Q: The target is a DUF3877 family protein from Butyricicoccus.

Target sequence: MNYEALTQNLIGMVKESQIKLGYTKTPIHLYFPAQAICHLLDTQASPAQLEQILADFSQSVRDVLGTLTISVKDEMFCITVPEKGVEYVHDNVETSGFLEEFIACMSKPERTIEDITAVFRKYSDQVVVQTPNSNTDEFDYLIYFADGKPDAYRYCIHDEMGQLIYHRFTQKEFETFGF

Starting nanobody, numbered sequentially: EVQLVESGGGLVQAGDSLRLSCTASGRISSDRADAWFRQAPGKEREFVSVIFWEYGFTDYADSVRGRFSISADSAKNTVYLQMNSLKPEDTAVYYCAVMDLLGGSFSIGLKDDFHWGQGTQVTVSS

Here is the predicted structure of the unmutated complex.
Amino acid sequence: MNYEALTQNLIGMVKESQIKLGYTKTPIHLYFPAQAICHLLDTQASPAQLEQILADFSQSVRDVLGTLTISVKDEMFCITVPEKGVEYVHDNVETSGFLEEFIACMSKPERTIEDITAVFRKYSDQVVVQTPNSNTDEFDYLIYFADGKPDAYRYCIHDEMGQLIYHRFTQKEFETFGF
Amino acid sequence: EVQLVESGGGLVQAGDSLRLSCTASGRISSDRADAWFRQAPGKEREFVSVIFWEYGFTDYADSVRGRFSISADSAKNTVYLQMNSLKPEDTAVYYCAVMDLLGGSFSIGLKDDFHWGQGTQVTVSS
């Protein structure tokens, strides 16, 4: 099973949360639909089977992230990263500065998609901006760096009358979407 | 623009119950999380409870687990926080917040992923 893909996803989510909220030593709650976990791990499993798989995964990352807490209802999992893992990510995971600038831009009350795109273009001339072919209700723009530099995330942006909200996904995670 | 209006706060005695409501107006995805946060004087805003509408998943801060219950009414675009067995340490301004999910993995952010309400005061006297 691809524990590395899930590990990198967890680390990326913790770092993003730290940039958005500021660093604290408190545990961070991360939420996963069961199908997203299955795809990251390259496996097919029921929610009950995933609980055991995630217990085994937690042991594999314990020295770096600490003991993960796992909870589930129906097909939604919560993985809680303890203080050890939160501190590890803060102390050892560096960024290019792009994510910080992107988040700062998203926080502005009157930013536009052009403002957001300009932030991407400050960091690369390999920026892709697309609209989804089949489902505009989910998000309005997909933005990413074609060569994966400075990061390989796919940025999904929803624009509701000038109010922008975003989610970013690893490329592997994004491959589960039918866009 | 999305607007969130909280109601139901007030002054109560320890042991009492209150029910907070948060009604959203404007366009919000049906694939969303609604959350309650609270901020006591001199403290950071802290997570209280979350509901993930599409999944029926609920979660709670340890300090309120077993006493508070979150629920939603999609027909009214409204989320409720039922607060039972209130304690003086529950005194805070309570904020509702809404985050669009998009069906992927995510974290609960406090700034950029949420639309915030203005807050409603809850005061629990001993």

A: All structures here are computed, and effects on binding are judged from those models rather than measured.

Q: What does G109D do in the nanobody's CDR3? The starting design has no reliable docking position, so the glycine has no contacts to name.

A: It is expected to enhance affinity greatly, and this mutant becomes the parent. D109 lightly brushes the target's S17, L21, I28 and H29. Such faint contacts explain little; perhaps replacing a flexible glycine steadies the loop.

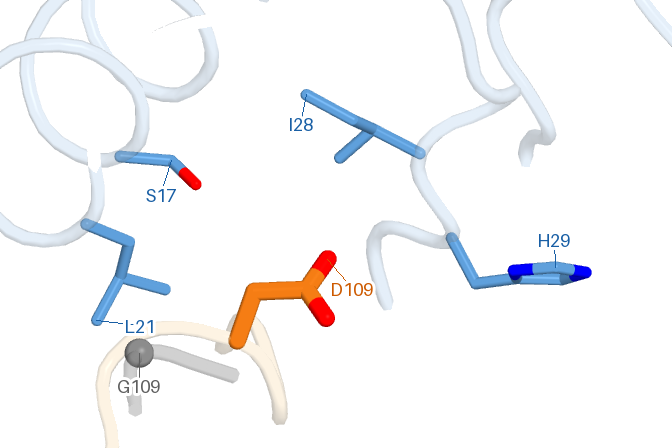
G109D near target S17, L21, I28 and H29, with old side chains gray, new ones orange and target residues blue. Throughout, dashed lines are the polar contacts of just the one model drawn; the text follows the consensus of the predictions, so the two can differ.

Q: And G104N/D113E, both in CDR3? G104 grazes target P33, F169, E173 and F177, while D113 forms a salt bridge with K20 near the like-charged E16.

A: The pair is expected to reduce affinity, so the parent stays. E113 keeps the bridge and reaches target Y166, while N104 makes only light contacts. The nanobody's N-terminus loses its hold on target E160 and M161, but neither substitution can be singled out.

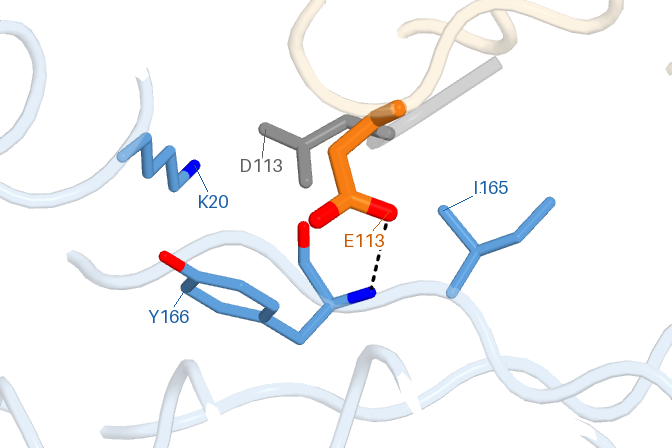
D113E with target K20, I165 and Y166.

Q: L102 in CDR3 rests against target E138, C156 and F169. What about L102Y?

A: Affinity is expected to stay about the same, and the leucine remains. The tyrosine keeps E138 and trades the other partners for I165 and H167, apparently an even exchange.

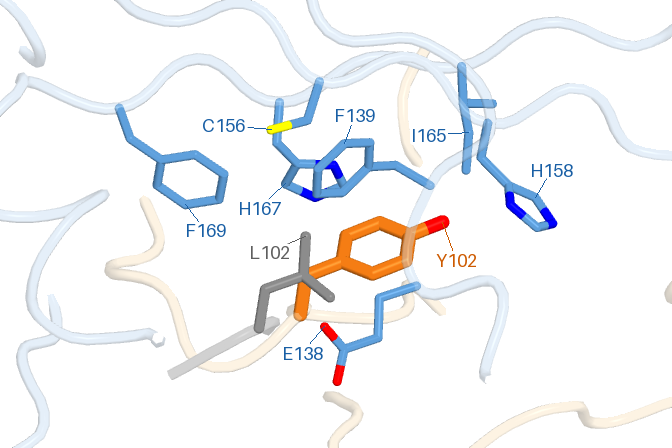
L102Y among target E138, C156, I165, H167 and F169.

Q: How does F57V/F106A fare? F57 in CDR2 lies against target Y31, V72, K73 and M76. F106 in CDR3 leans on Y31, and their backbones share a hydrogen bond.

A: It is expected to reduce affinity sharply and is dropped. No dependable pose remains. Removing both rings probably strips too much cover from target Y31, though their separate shares are unknown.

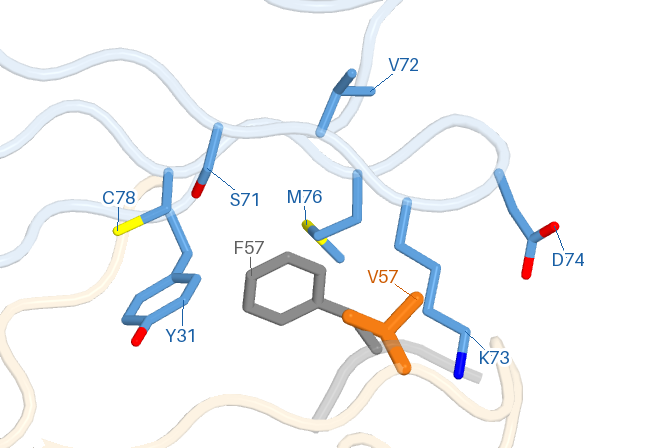
F57V with target Y31, V72, K73 and M76.

Q: What about F52Y/F106V/K111I? F52 in CDR2 contacts target Y31 and M76, F106 has its hold on Y31, and K111 in CDR3 touches L21.

A: Again a large reduction in affinity is expected, and the parent stands. The model cannot place this nanobody with confidence. Losing the ring at 106 is a common thread with the previous mutant, but the other substitutions could also contribute.

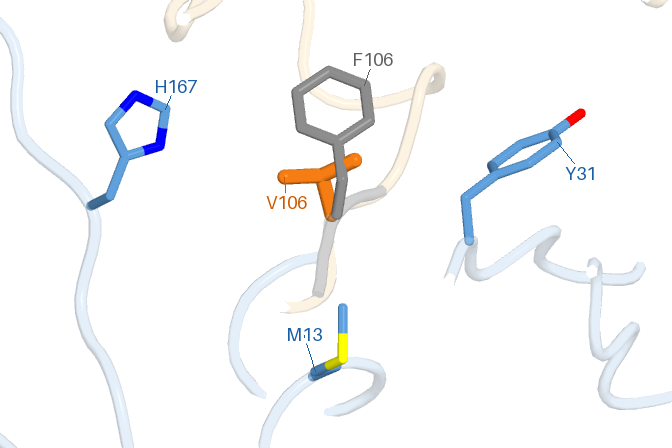
F106V beside target M13, Y31 and H167.

Q: Next is F57T/L101S. F57 covers the patch around target Y31 and M76, and L101 in CDR3 just reaches H167 and F169.

A: This should leave affinity essentially unchanged, so it is not kept. T57 retains target K73 and M76 and hydrogen-bonds to the K73 backbone, while S101 grazes F169. The new bond may offset the lost surface, so a ring at 57 seems replaceable.

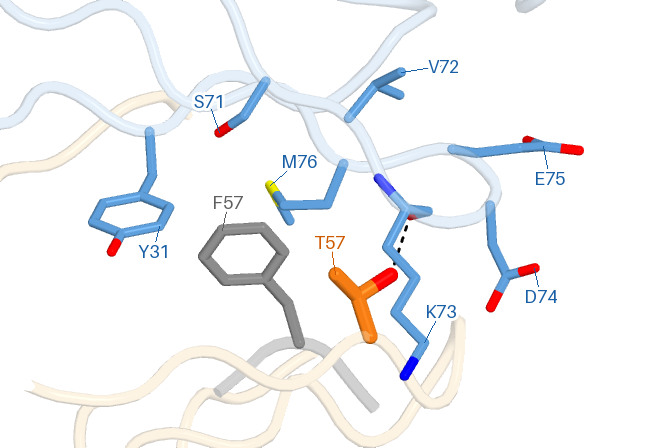
F57T near target Y31, V72, K73 and M76.

Q: And F57S/D59S/S107D? Besides F57's contacts, D59 in CDR2 touches and hydrogen-bonds to target Y31, and the nanobody's S107 in CDR3 skims M13, I28, H29 and L30.

A: The mutant is expected to reduce affinity greatly and is set aside, with no credible pose. It may uncover Y31 while putting a charge beside largely nonpolar residues, and these effects cannot be separated.

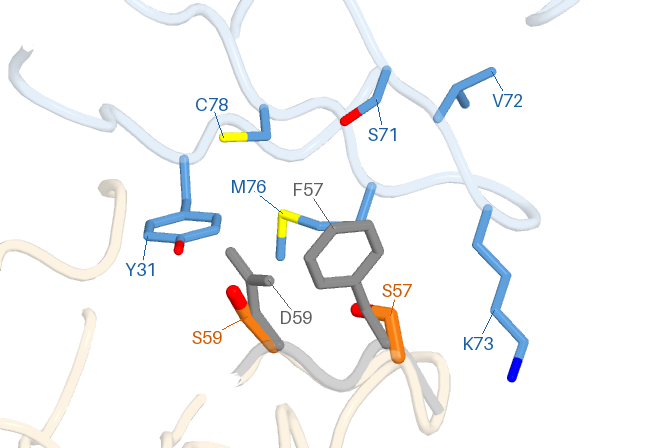
F57S/D59S laid onto the parent's pose, with target Y31, V72, K73 and M76.

Q: What does F106Y do alone, given F106's side-chain contact and backbone bond with target Y31?

A: It is expected to enhance affinity and joins the parent. Y106 preserves both interactions and also reaches target P33, while the nanobody's R27 gains a salt bridge with target D137. Keeping the ring and extending its reach plausibly improves the fit.

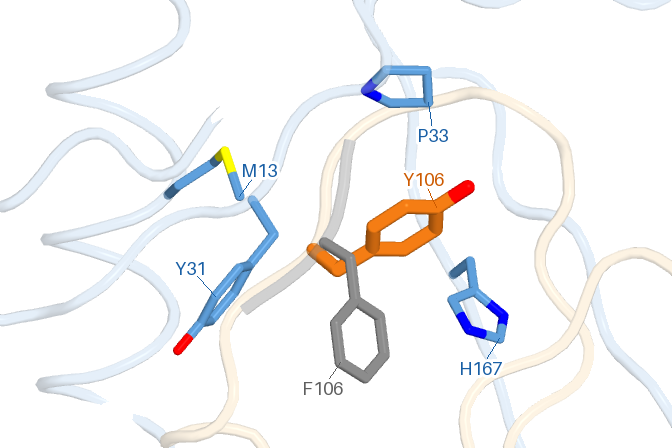
F106Y with target M13, Y31, P33 and H167.

Q: Then Y55F/F57W/Y106E? Y55 in CDR2 meets target P33, E75 and M76. F57 now reaches C78 too, and Y106 lies against Y31 and P33.

A: Expect this to reduce affinity substantially; the parent is retained. F55 keeps only E75, and W57 loses V72. E106 keeps the backbone bond and hydrogen-bonds to target H167, but no longer covers Y31 or P33. Thinner nonpolar contact across these positions is a likely cause.

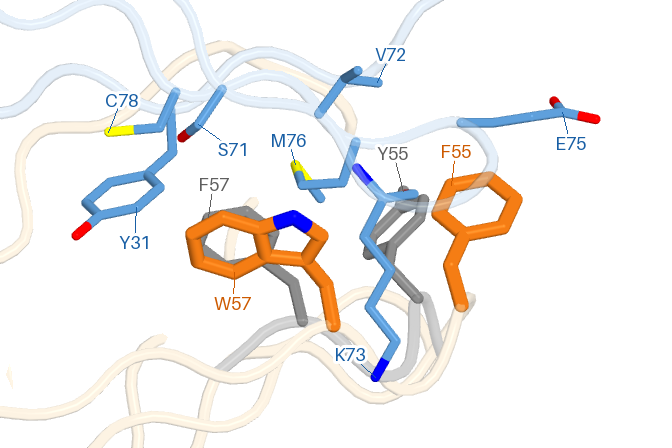
F57W/Y55F with target Y31, V72, E75 and M76.

Q: F114 in CDR3 only brushes target Q163 and I165. What happens with F114V?

A: Affinity is expected to fall steeply, so F114 stays. The valine has no lasting target contact, and the bridge from nanobody R27 to target D137 disappears. The ring's slight contacts do not explain so large an effect; it may support the loop's shape.

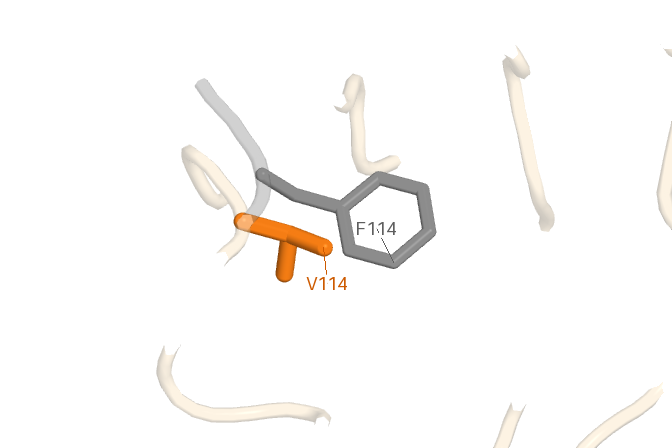
F114V, with no target residue close enough to draw.

Q: What of G104F/Y106K? G104 lightly borders target Y31 through P33, A36, F169, E173 and F177, and Y106 holds Y31 and P33.

A: Together they are expected to reduce affinity and are discarded. The pose shifts: F104 settles against target E138, F139, C156, H167, F169 and F177, but K106 merely grazes P33. CDR2 also loses contacts with target K73 and E75. The new packing seemingly fails to repay the lost anchoring.

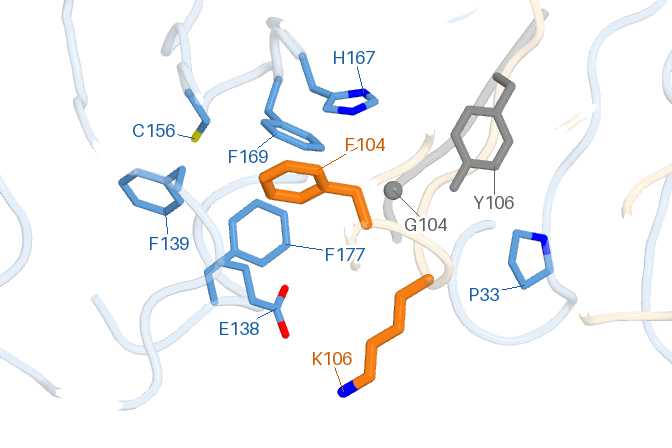
G104F/Y106K with the parent laid onto the new pose, near target P33, F139, H167 and F177.

Q: And D109L? The aspartate makes faint contact with target S17, L21, P27 and I28.

A: It is expected to reduce affinity markedly, so D109 is kept. Leucine only skims S17 and L21, the pose moves, and nanobody R27 loses target D137. Since both glycine and leucine fare worse, aspartate's charge or polarity probably matters, perhaps because target K20 is nearby.

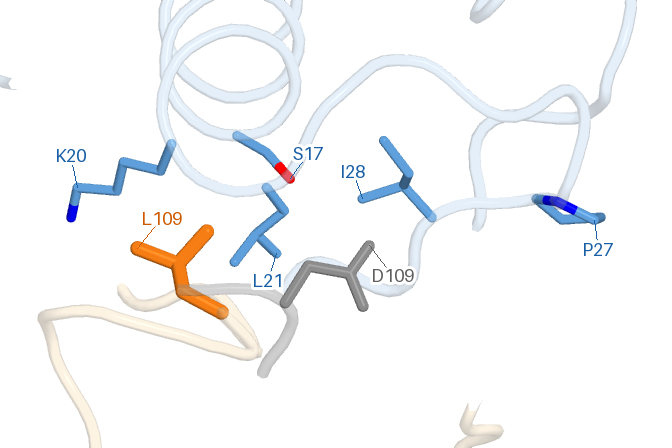
D109L near target S17, K20, L21 and I28.

Q: How about Y55L/G56N/L110F? Y55 contacts target P33, E75 and M76, the backbone of G56 hydrogen-bonds to K73, and L110 in CDR3 sits against E16, S17 and K20.

A: A large loss of affinity is expected, leaving the parent in place. No trustworthy pose emerges. The CDR2 turn may need its glycine or ring, or phenylalanine may crowd the target's helix.

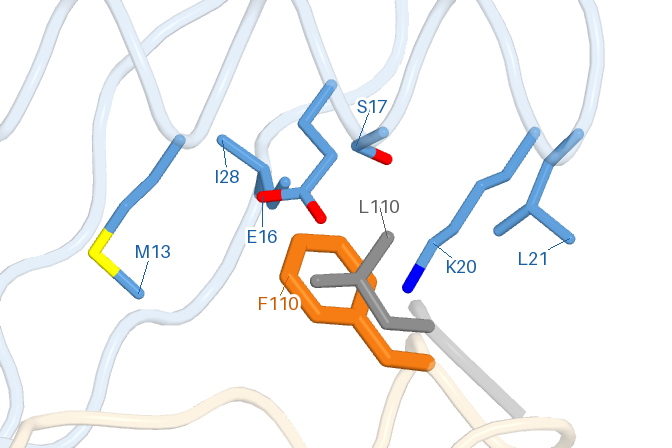
L110F beside target E16, S17, K20 and L21.

Q: What about I108W/F114T in CDR3? I108 presses against target Y31, and F114 is marginally in touch with Q163 and I165.

A: This is expected to reduce affinity severely and is not adopted. Docking becomes uncertain. Losing the ring at 114 could suffice, as F114V suggests, so the tryptophan cannot be judged separately.

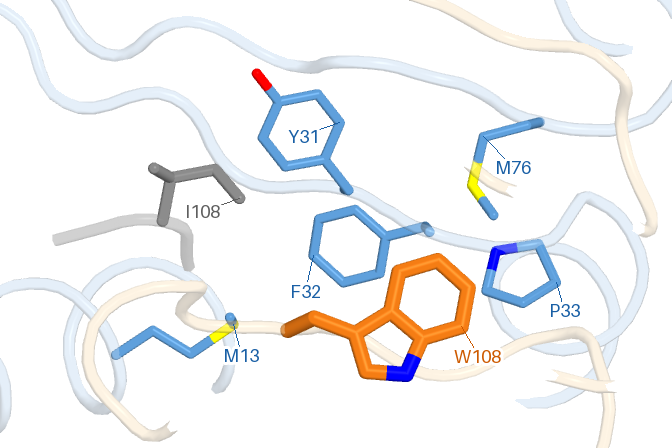
I108W laid onto the parent's pose, near target M13, Y31, P33 and M76.

Q: And D100N/G103L/I108L, all in CDR3? D100 grazes target D137 and H167, G103 skims P33, A36, T176 and F177, and I108 contacts Y31.

A: The expectation is strongly reduced affinity, so the parent holds. N100 still brushes H167, L103 meets F177 and L108 retains Y31, though nanobody D59 loses its packing there. The contacts hardly explain the drop; leucine at 103 might distort the loop.

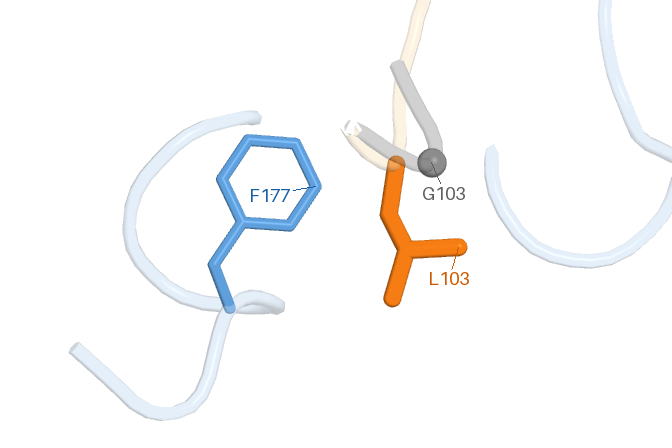
G103L beside target F177.

Q: What does L102Y/S105G do? L102 contacts target E138, C156, H167, F169 and F177. S105 in CDR3 touches M13 and F32 and hydrogen-bonds to E173.

A: The pair is expected to enhance affinity, and both substitutions carry forward. Y102 hydrogen-bonds to target H158 and lies against F169 and F177, while the G105 backbone bonds to H167 and E173. Glycine may let the loop sit closer. L102Y alone was neutral in an earlier parent, which hints at S105G or the combination without proving either.

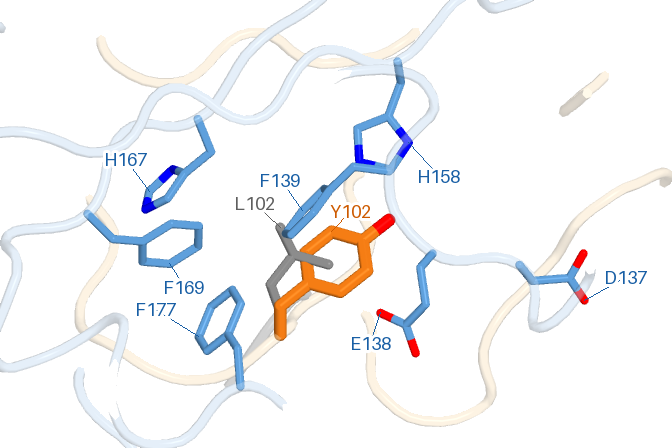
L102Y among target E138, H158, F169 and F177.

Q: And D100N/L110M/D113F? In this parent, D100 has no stable target contact, L110 grazes K20 and L21, and D113 grazes K20, I165 and Y166.

A: This mutant is expected to enhance affinity and is adopted. None of the new side chains holds a steady contact. Elsewhere, nanobody D109 gains a salt bridge with target K20 and F114 meets E160, while G105 loses its bond to H167. The benefit looks indirect, perhaps from shedding two negative charges near acidic target residues.

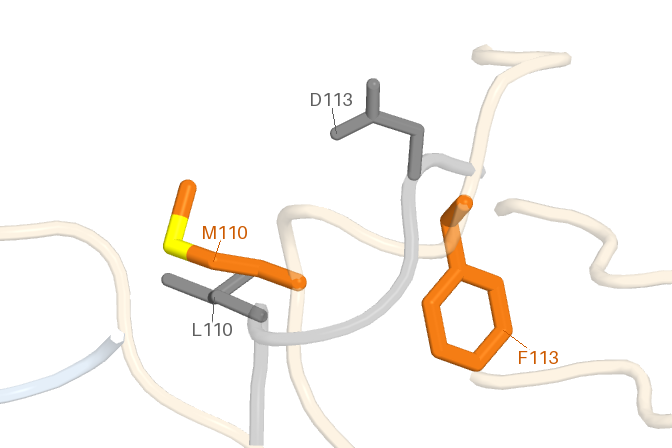
D113F/L110M with the parent laid onto the new pose and no target residue close enough to draw.

Q: Which design is best overall?

A: That last mutant, D100N/L102Y/S105G/F106Y/G109D/L110M/D113F relative to the start. Its interface is modelled confidently, and its expected affinity is far higher.

Final sequence: EVQLVESGGGLVQAGDSLRLSCTASGRISSDRADAWFRQAPGKEREFVSVIFWEYGFTDYADSVRGRFSISADSAKNTVYLQMNSLKPEDTAVYYCAVMNLYGGGYSIDMKDFFHWGQGTQVTVSS

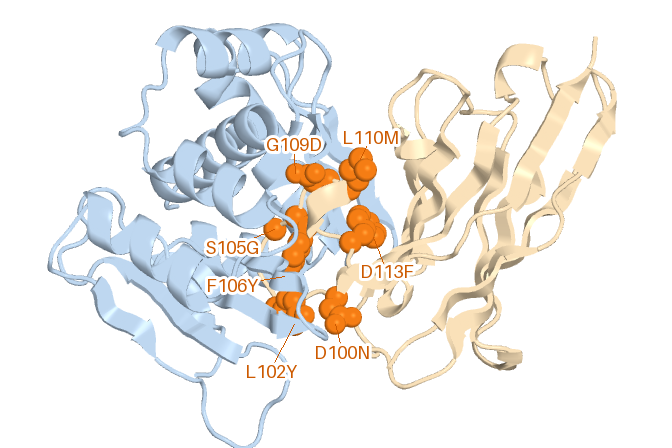
The final complex, with the target pale blue, the nanobody pale orange and side chains that differ from the start as orange spheres.

Q: What does this target want from a binder?

A: The predictions favor surrounding target Y31 and M76 with aromatic and aliphatic side chains, here the nanobody's F52, Y55, F57 and I108, with D59 hydrogen-bonding to Y31. Position 106 pairs its backbone with Y31 and does best with a ring, preferably tyrosine. Threonine appears tolerable at 57.

On one flank, they favor aspartate at 109, which joins nanobody D112 in bridging to target K20. On the other, Y102 meets target E138, F139 and F177, while F114 lies against H158, E160 and I165. Glycines at 56 and 105 offer backbone bonds to target K73 and E173.

The models argue against shrinking F114 or putting leucine at 109. More tentatively, since these changes came in combinations, they disfavor small or charged residues at 106 and side chains replacing the glycines at 56, 103 and 104.